# Remodelling a nanobody against an MPN-family protein

The target is a Mov34/MPN/PAD-1 family protein from Gammaproteobacteria, and the chain used here may be only one of its domains. Many proteins of this family are metal-dependent proteases.

Target sequence: IGKHILLTMNRIWISEELVDTIITEIVSYAPLETGGAFFGYQAENNDIVITHLISSGPKAKHKKFSFEPDQEYQLSQMEIIYYENEGRLSYLGDWHSHPVSSP

The binder is a 120-residue nanobody, numbered sequentially along its chain.

Starting nanobody: QVQLQESGGGLVQPGGSLRLSCAASGLPFGLYTTSWYRQAPGKERELVATTDPMGGNTQYADSVKGRFTISRDNAKNTVSLQMNSLKPEDTAVYYCNLDTVFFSNGEEYWGQGTQVTVSS

Predicted starting complex, target first:
Amino acid sequence: IGKHILLTMNRIWISEELVDTIITEIVSYAPLETGGAFFGYQAENNDIVITHLISSGPKAKHKKFSFEPDQEYQLSQMEIIYYENEGRLSYLGDWHSHPVSSP
Amino acid sequence: QVQLQESGGGLVQPGGSLRLSCAASGLPFGLYTTSWYRQAPGKERELVATTDPMGGNTQYADSVKGRFTISRDNAKNTVSLQMNSLKPEDTAVYYCNLDTVFFSNGEEYWGQGTQVTVSS
Repeated sequence: IGKHILLTMNRIWISEELVDTIITEIVSYAPLETGGAFFGYQAENNDIVITHLISSGPKAKHKKFSFEPDQEYQLSQMEIIYYENEGRLSYLGDWHSHPVSSP
Repeated sequence: QVQLQESGGGLVQPGGSLRLSCAASGLPFGLYTTSWYRQAPGKERELVATTDPMGGNTQYADSVKGRFTISRDNAKNTVSLQMNSLKPEDTAVYYCNLDTVFFSNGEEYWGQGTQVTVSS
């Protein structure tokens, strides 16, 4: 290895409880798509630590081949978590399911 | 009330350095992508540098790479731009921008701007 760029396949940490929550959500909405947002922090070693899930929200649109989150709900939840944790946590990304293959 | 206050501009000789700062209040600063833009007389406003909400990822315009460094301090609600090896073509009004670009209905805020003049 001449020049080493740490392309940083960051390790992602998430509790089994949060994974179970995601799986439950996917199953409950199948065959419709669903999704949510990851919230947490990046550790000094560049690992990503997911501490919270933010749900799709009550006005989300769940369809067989598309998903639109309730963005106002999600932003408000992010602000709540942000202030409750003194600004130490933030948005890390999102996920959504594809329970049925697209035509 | 949301307020963005830029500081650190001024007159500097070519090859010199300046550090711009933008202090934010009235919003959850750590949820915003922060950017510096600049606008020279007679030109359109252009993106100079941007950093994500946690400060881990940064991007720069080609014209400033290697000379400018964006950084943010979420504990102090500030974003800074260290400008080294300044050239006359860096002369512009520099603007602080906060945006929640991850949501289509996100809020965007602009500072009033700070003048940077690079002249002999």

The site centers on a target helix carrying Gln71, Leu75, Met78, Glu79, Tyr82 and Tyr83, with Phe39 on a strand and Ser90 and Tyr91 in a loop nearby. It is largely greasy and aromatic, with polar groups among the hydrophobic ones. In the starting model, CDR1 met the helix through Pro28, Gly30 and Leu31, CDR2 contributed Met54, and CDR3 brought Phe102, Phe103 and Ser104.

Nothing below was measured: a structure prediction model supplied the poses, and its scoring of the interface, not an assay, decided each outcome. All mutations are in the nanobody. Each variant was compared with the working design, meaning the best so far, and replaced it only if it was predicted to bind better.

## L31M

Leu31, in CDR1, packed against the target's Phe39, Met78, Glu79, Tyr82 and Ser90. The mutation exchanged it for methionine, which is also hydrophobic but longer and unbranched.

The mutation was predicted to hurt binding, plainly though not drastically. The model gave no reliable placement for Met31, so there are no new contacts to read. Perhaps this crowded spot is sensitive to side-chain shape as well as greasiness.

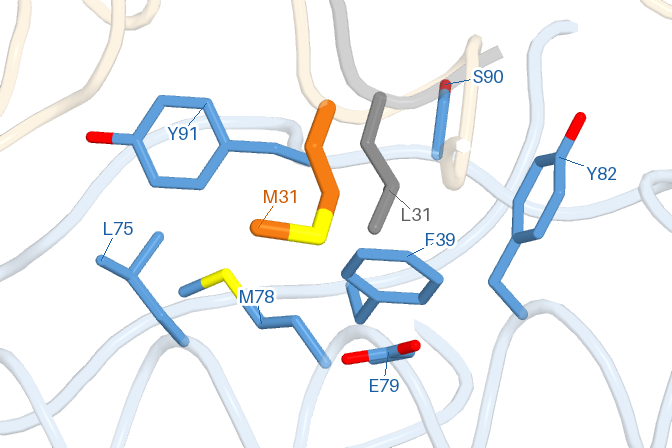
Close-up of L31M, with the old side chain in gray, the new one in orange and target residues, including Phe39, Met78, Glu79 and Tyr82, in blue. Throughout, dashed lines are the polar contacts of just the one model drawn; the discussion ignores those that don't recur across predictions.

## G30P + L31M

This variant paired the methionine with a proline at Gly30, whose backbone hydrogen-bonded to the target's Tyr82 and Ser90.

The variant's predicted affinity for the target decreased. Neither new residue was placed with confidence. Proline has no backbone N–H to offer and is rigid, which may have harmed this stretch, but L31M had already been unfavorable alone, so the share owed to G30P is unknown.

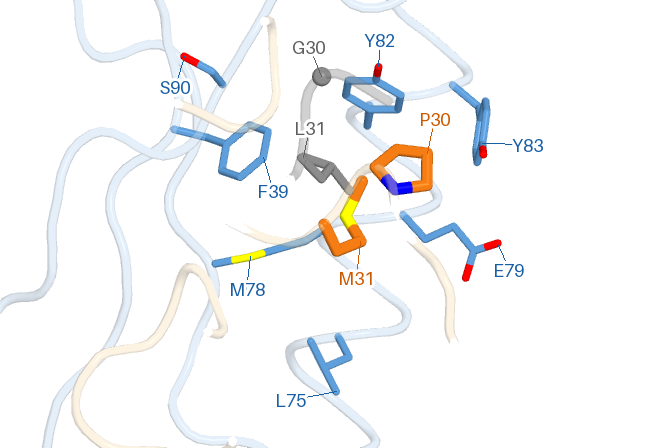
Close-up of G30P and L31M near the target's Phe39, Met78, Glu79, Tyr82, Tyr83 and Ser90.

## T33S + M54F

Thr33, in CDR1, had no steady contact with the target. Met54, in CDR2, packed on the target's Ser90. The variant made the first residue a serine and the second a phenylalanine.

The predicted effect on binding was favorable, a plain gain, and both mutations entered the working design. Phe54 now packed on the target's Tyr41, Gln42, Ser90 and Leu92, while Ser33 still touched nothing steadily. The broader aromatic side chain probably accounts for the added contacts, though neither mutation was tested alone.

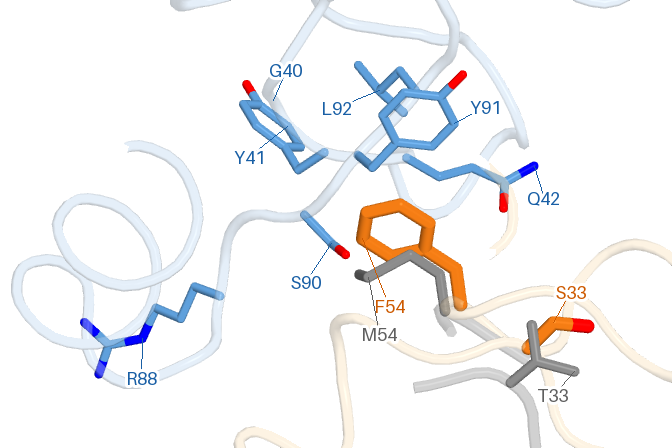
Close-up of T33S and M54F near the target's Tyr41, Gln42, Ser90, Tyr91 and Leu92.

## L27F

Leu27, at the start of CDR1, made only marginal contact with the target's Tyr83. Phenylalanine put a bulkier, aromatic side chain there.

Predicted binding by the variant trailed that of the working design. The new residue's position was too uncertain to interpret, so the contacts do not explain the loss; the extra bulk may have been unwelcome.

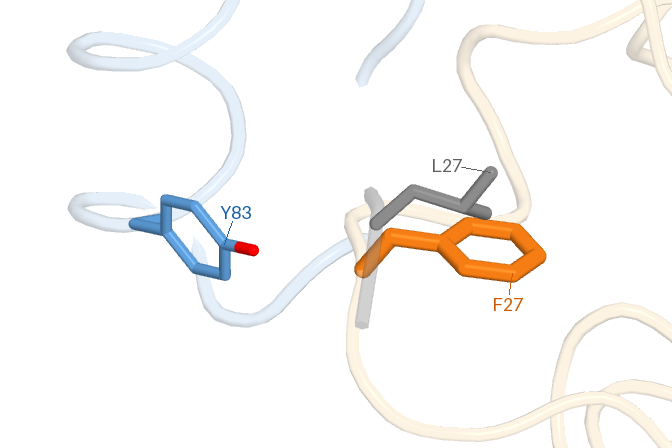
Close-up of L27F beside the target's Tyr83.

## L31R + N105Q

Leu31 still packed on the target's Phe39, Met78, Glu79, Tyr82 and Ser90, and Asn105, in CDR3, just grazed the target's Gln71. The variant placed a charged arginine at 31 and lengthened the amide side chain at 105.

The variant was predicted to bind far less strongly than the working design. Neither replacement settled into a dependable pose. Burying a positive charge among hydrophobic target residues is a likely cost, even with Glu79 nearby, but N105Q may have contributed.

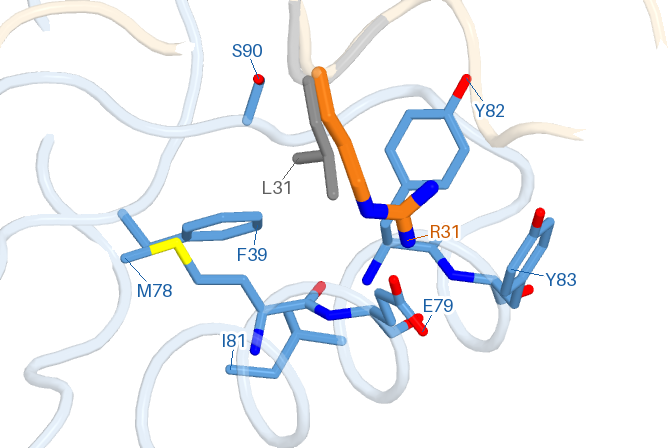
Close-up of L31R laid onto the earlier design's pose, near the target's Phe39, Met78, Glu79 and Tyr82.

## L31I + T100L + V101I

Three mutations came together. Leu31 held its place against the helix and Phe39; Thr100, in CDR3, had no steady contact; its neighbor Val101 packed on the target's Tyr91. All three new residues were aliphatic.

Taken together, the mutations were predicted to help binding plainly, and all three were carried forward. Ile31 kept Phe39, Met78 and Tyr82, and Leu100 packed on Tyr91, whereas Ile101 contacted Tyr91 only lightly. The pose shifted: Leu27 gained a backbone hydrogen bond to the target's Tyr83, and Phe103 reached Tyr91 as Phe102 withdrew from it. Added greasy surface beside Tyr91 may have helped, but the gain cannot be assigned to any one mutation.

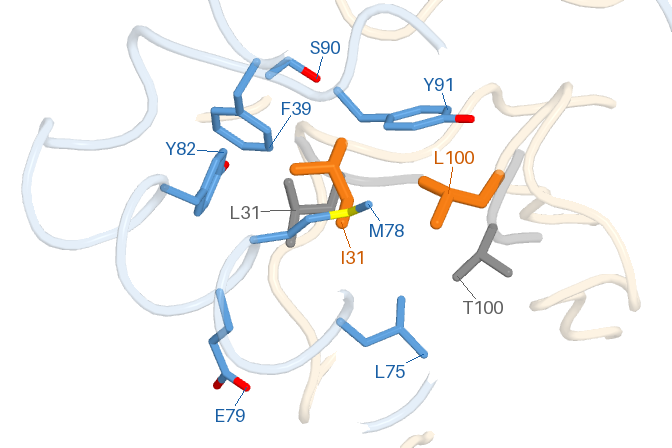
Close-up of L31I and T100L near the target's Phe39, Leu75, Met78, Tyr82 and Tyr91.

## L27F + F29A + Q59I

Leu27 now had its backbone hydrogen bond to the target's Tyr83. Phe29 made slight contact with the target's Tyr82, and Gln59, in CDR2, had no steady contact. They became phenylalanine, alanine and isoleucine.

The variant's predicted affinity for the target decreased sharply. No trustworthy pose emerged for the new residues. L27F had also been unfavorable alone, and losing the aromatic ring at 29 may have added to the damage, but the three effects cannot be separated.

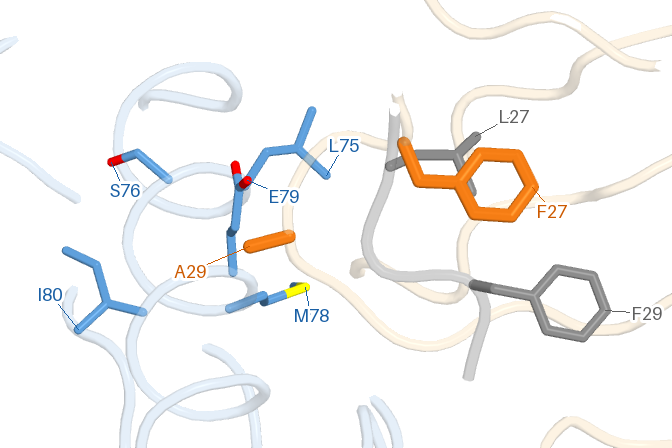
Close-up of L27F and F29A laid onto the earlier design's pose, near the target's Leu75, Met78 and Glu79.

## F102M

Phe102, in CDR3, was connected to the target's Tyr91 by a backbone hydrogen bond. Methionine replaced its aromatic ring with a flexible, unbranched chain.

The predicted effect on binding was favorable, again a plain gain, and Met102 joined the working design. It packed on the target's Gln71, Gln74, Leu75, Met78 and Tyr91. Phe103 left the helix for Phe67 and Pro69 and made a backbone hydrogen bond to Asp94. A slim, flexible hydrophobic chain probably suits this part of the helix better than a ring, and here the mutation stood alone.

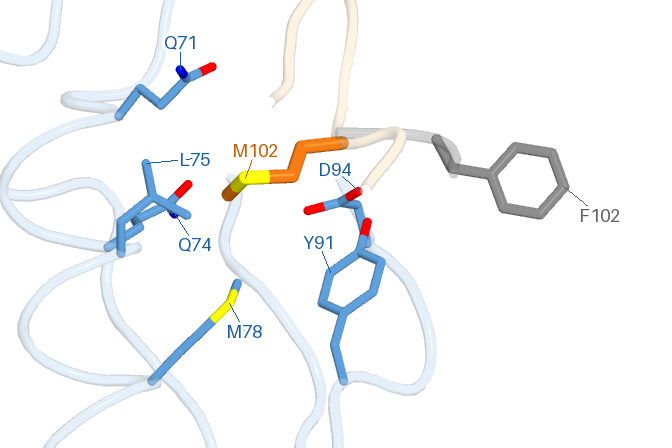
Close-up of F102M, with the old binder laid onto the new pose, near the target's Gln71, Gln74, Leu75, Met78 and Tyr91.

## L27M + I101L + F103R

Leu27 and Ile101 made backbone hydrogen bonds to the target's Tyr83 and Tyr91 respectively. Phe103 packed on Phe67, Pro69, Asp94 and His96 of the target. The first two mutations stayed hydrophobic; the third introduced a positive charge.

Predicted binding by the variant trailed that of the working design. Met27 kept its hydrogen bond, Leu101 moved to the target's Lys3 and Ile5, and Arg103 formed a salt bridge with Asp94. Met102, however, lost Gln74, Leu75 and Met78. The new charge pairing apparently did not repay the lost packing, though three mutations share the result.

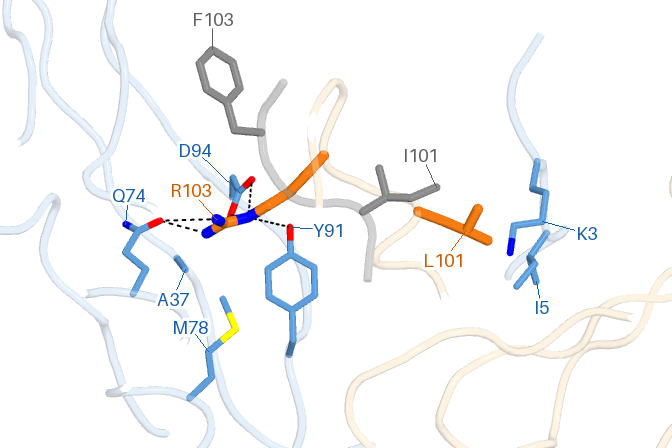
Close-up of I101L and F103R near the target's Lys3, Ile5, Gln74, Met78, Tyr91 and Asp94.

## P28A + N105D

Pro28, in CDR1, packed on the target's Glu79, Tyr82 and Tyr83. Asn105 both hydrogen-bonded to and packed on the target's Gln71. Alanine trimmed the first side chain, and aspartate gave the second a negative charge.

The variant was predicted to bind less strongly than the working design. Ala28 kept the two tyrosines but lost Glu79; Asp105 kept only its hydrogen bond. The pose also shifted, and Gly30 exchanged its hydrogen bonds to Tyr82 and Ser90 for one to Tyr91. Alanine's smaller surface is a plausible cause, with N105D's part unresolved.

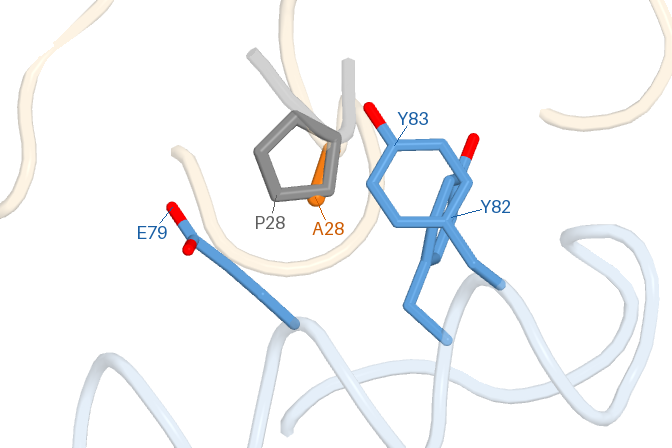
Close-up of P28A near the target's Glu79, Tyr82 and Tyr83.

## P28A + G56I + N105D

The same pair was joined by a mutation at Gly56, a CDR2 residue without steady target contact, which became isoleucine.

The combination was predicted to hurt binding badly. Ile56 did pack on the target's Gln42, but Leu100 lost Tyr91 and Met102 lost Gln74 and Leu75. One new contact seems to have been poor exchange for those losses.

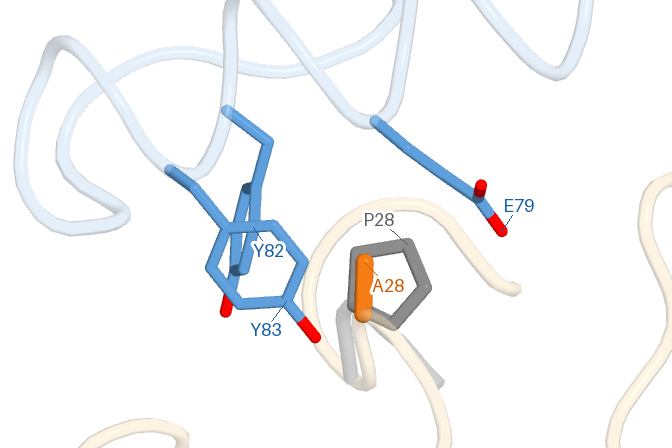
Close-up of P28A, from the variant with G56I and N105D, near the target's Glu79, Tyr82 and Tyr83.

## G56I

Here the glycine-to-isoleucine change was made alone, again starting from a residue with no steady contact.

The variant's predicted affinity for the target was maintained, and the working design kept its glycine. Ile56 packed on Gln42 as before. A greasy side chain may gain little from a polar glutamine.

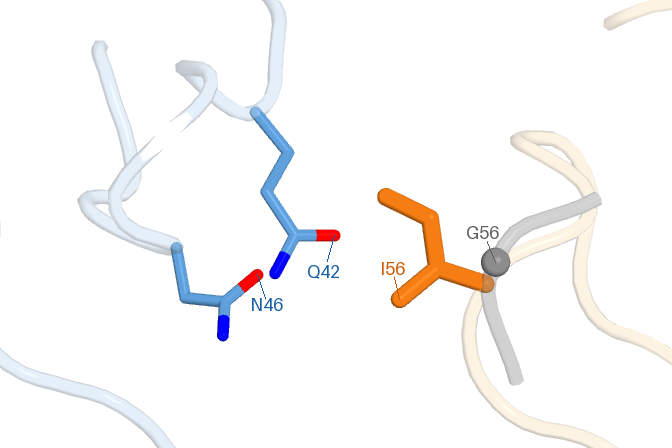
Close-up of G56I near the target's Gln42 and Asn46.

## P28T + M102F

Pro28 had its contacts with Glu79, Tyr82 and Tyr83, and Met102 its broad packing on the helix and Tyr91. Threonine and phenylalanine replaced them.

The predicted effect on binding was unfavorable. Thr28 preserved all three contacts, but Phe102 was left with Tyr91 alone, and backbone hydrogen bonds from Leu27, Gly30 and Gly106 disappeared. The loss of methionine's reach along the helix is the likelier reason, though P28T was not isolated.

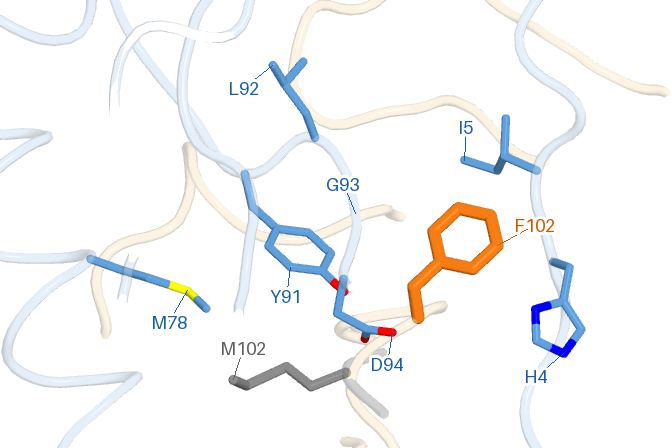
Close-up of M102F near the target's Met78, Tyr91, Leu92 and Asp94.

## P28A + G56I

This variant combined the alanine at 28 with the isoleucine at 56, leaving Asn105 intact.

Predicted binding fell far behind that of the working design. Ala28 again missed Glu79, Ile56 again found Gln42, and packing was lost by Ile31 on Met78, Leu100 on Tyr91 and Met102 on Leu75. Since G56I had been neutral alone, the smaller side chain at 28 is a reasonable suspect, perhaps made worse by the pairing.

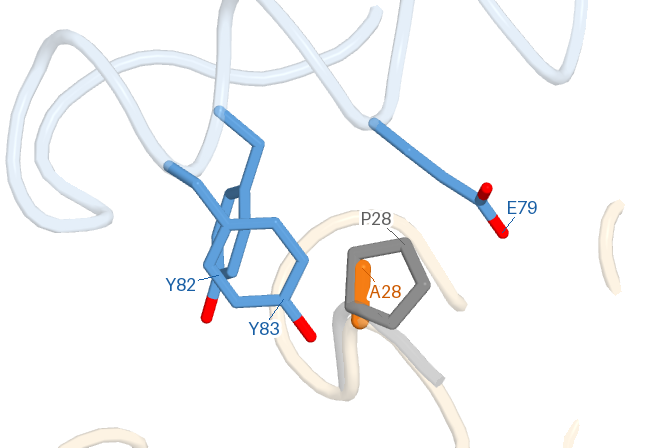
Close-up of P28A, from the variant with G56I, near the target's Glu79, Tyr82 and Tyr83.

## L27F + P53K + E107D

Leu27 held its backbone hydrogen bond to Tyr83, Pro53 lightly touched the target's Ser90, and Glu107 packed on the target's Leu75. The replacements were a larger aromatic, a positively charged lysine and a shorter acid.

The variant was predicted to bind much less strongly than the working design. The model could not place the new residues reliably. Bulk at 27 may again have been harmful, but the other two mutations could share the blame.

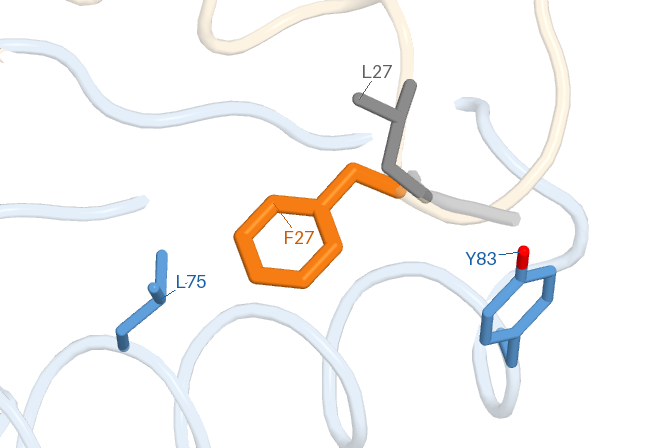
Close-up of L27F near the target's Leu75 and Tyr83.

## F29L + F54W + F103V

Three phenylalanines changed at once. Phe29 barely met Tyr82; Phe54 packed on Tyr41, Gln42, Ser90 and Leu92; Phe103 packed on Phe67, Pro69, Asp94 and His96, all on the target.

The combination was predicted to hurt binding severely. With no credible pose for the replacements, the contacts cannot apportion the loss. Valine's smaller, non-aromatic side chain at 103 is one possible cause.

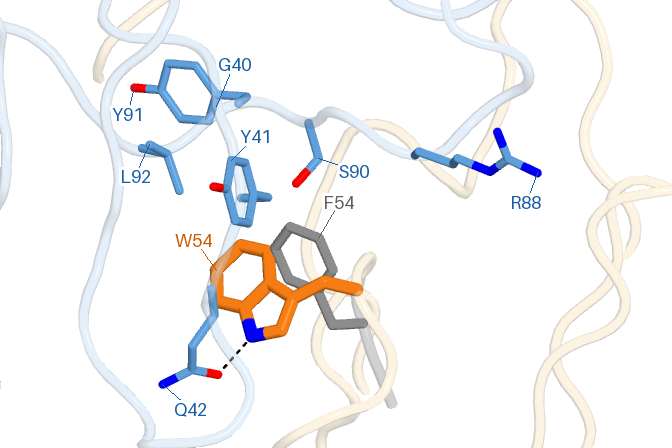
Close-up of F54W near the target's Tyr41, Gln42, Ser90, Tyr91 and Leu92.

## D52R + F103G

Asp52, in CDR2, scarcely reached the target's Gln42, while Phe103 kept its extensive packing. Arginine reversed the charge at 52, and glycine removed the side chain at 103.

The variant's predicted affinity for the target dropped steeply. Neither position was modelled with confidence. Deleting the phenylalanine ring would remove its packing, although D52R may also have mattered.

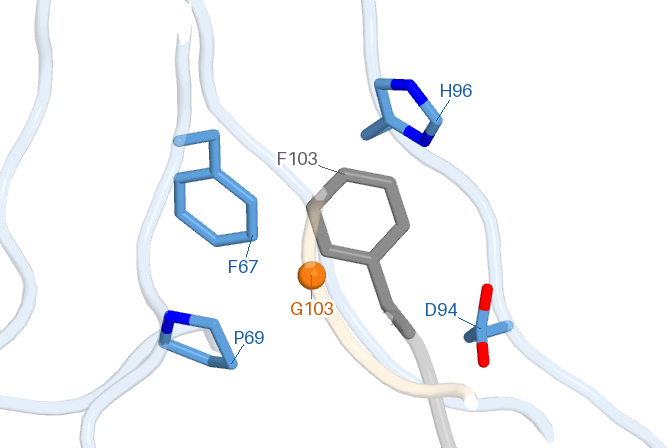
Close-up of F103G near the target's Phe67, Pro69, Asp94 and His96.

## P28A

This variant tested the alanine at 28 alone, against a proline packing on Glu79, Tyr82 and Tyr83.

The predicted effect on binding was unfavorable, a plain loss. Ala28 kept both tyrosines and gained a backbone hydrogen bond to Tyr83, but lost Glu79. Leu100 also lost Tyr91, and Met102 lost Gln74 and Leu75. The smaller side chain probably packs less well, and one hydrogen bond did not compensate.

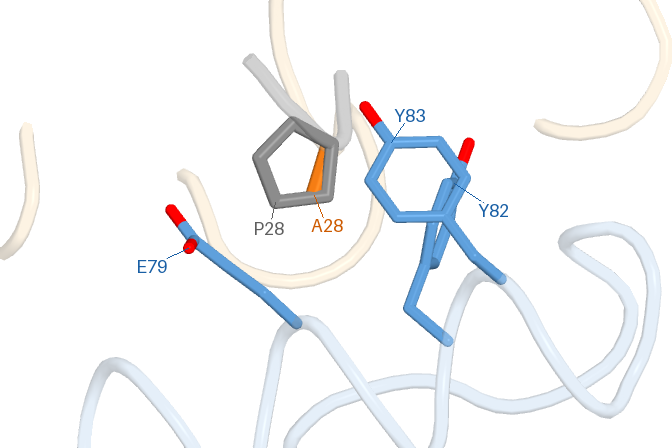
Close-up of P28A as a single mutation, near the target's Glu79, Tyr82 and Tyr83.

## The final design

The best design overall was the one reached with F102M. It carries L31I, T33S, M54F, T100L, V101I and F102M, and was predicted to bind far better than the starting nanobody, through an interface modelled with moderate confidence.

Final nanobody: QVQLQESGGGLVQPGGSLRLSCAASGLPFGIYSTSWYRQAPGKERELVATTDPFGGNTQYADSVKGRFTISRDNAKNTVSLQMNSLKPEDTAVYYCNLDLIMFSNGEEYWGQGTQVTVSS

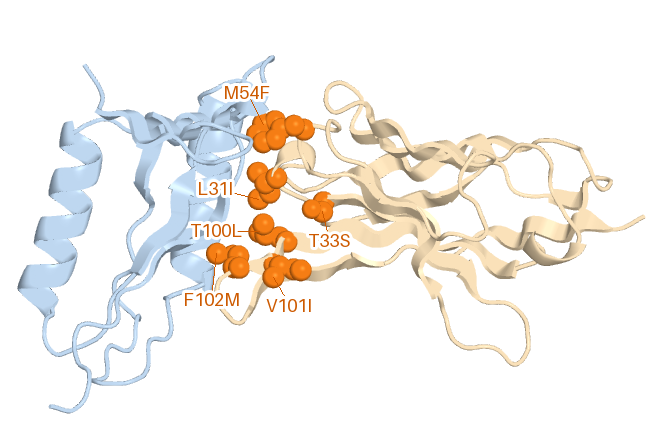
The whole final complex, with the target in pale blue, the binder in pale orange and the side chains that differ from the start as orange spheres.

## What this target wants from a binder

The predictions favor a compact hydrophobic CDR1 against the target's helix. Position 28 wants proline: alanine lost alone and in every combination, while threonine remains unresolved. Position 31 favors a branched aliphatic residue; methionine lost alone, arginine failed badly in company, and isoleucine succeeded only as part of a trio. Leucine is the safer choice at 27, where phenylalanine lost alone, and glycine at 30 supplies backbone hydrogen bonds.

In CDR2, phenylalanine at 54 is favored for its contacts with Tyr41, Gln42, Ser90 and Leu92, though it arrived with T33S. Filling position 56 brought a contact but no predicted benefit.

In CDR3, methionine at 102 has the clearest support, a flexible hydrophobic chain serving both the helix and Tyr91. Phenylalanine at 103 looks valuable beside Phe67, Pro69 and His96: arginine, valine and glycine all lost there, but never alone. Leucine at 100 and isoleucine at 101 are supported only as a group with Ile31. Asn105 and Glu107 are sensible to keep for their contacts with Gln71 and Leu75, although neither was tested in isolation.

The main things to avoid are charge at 31, lost bulk at 28 and extra bulk at 27. A new contact, even a salt bridge, should not be bought by giving up packing on the helix and Tyr91.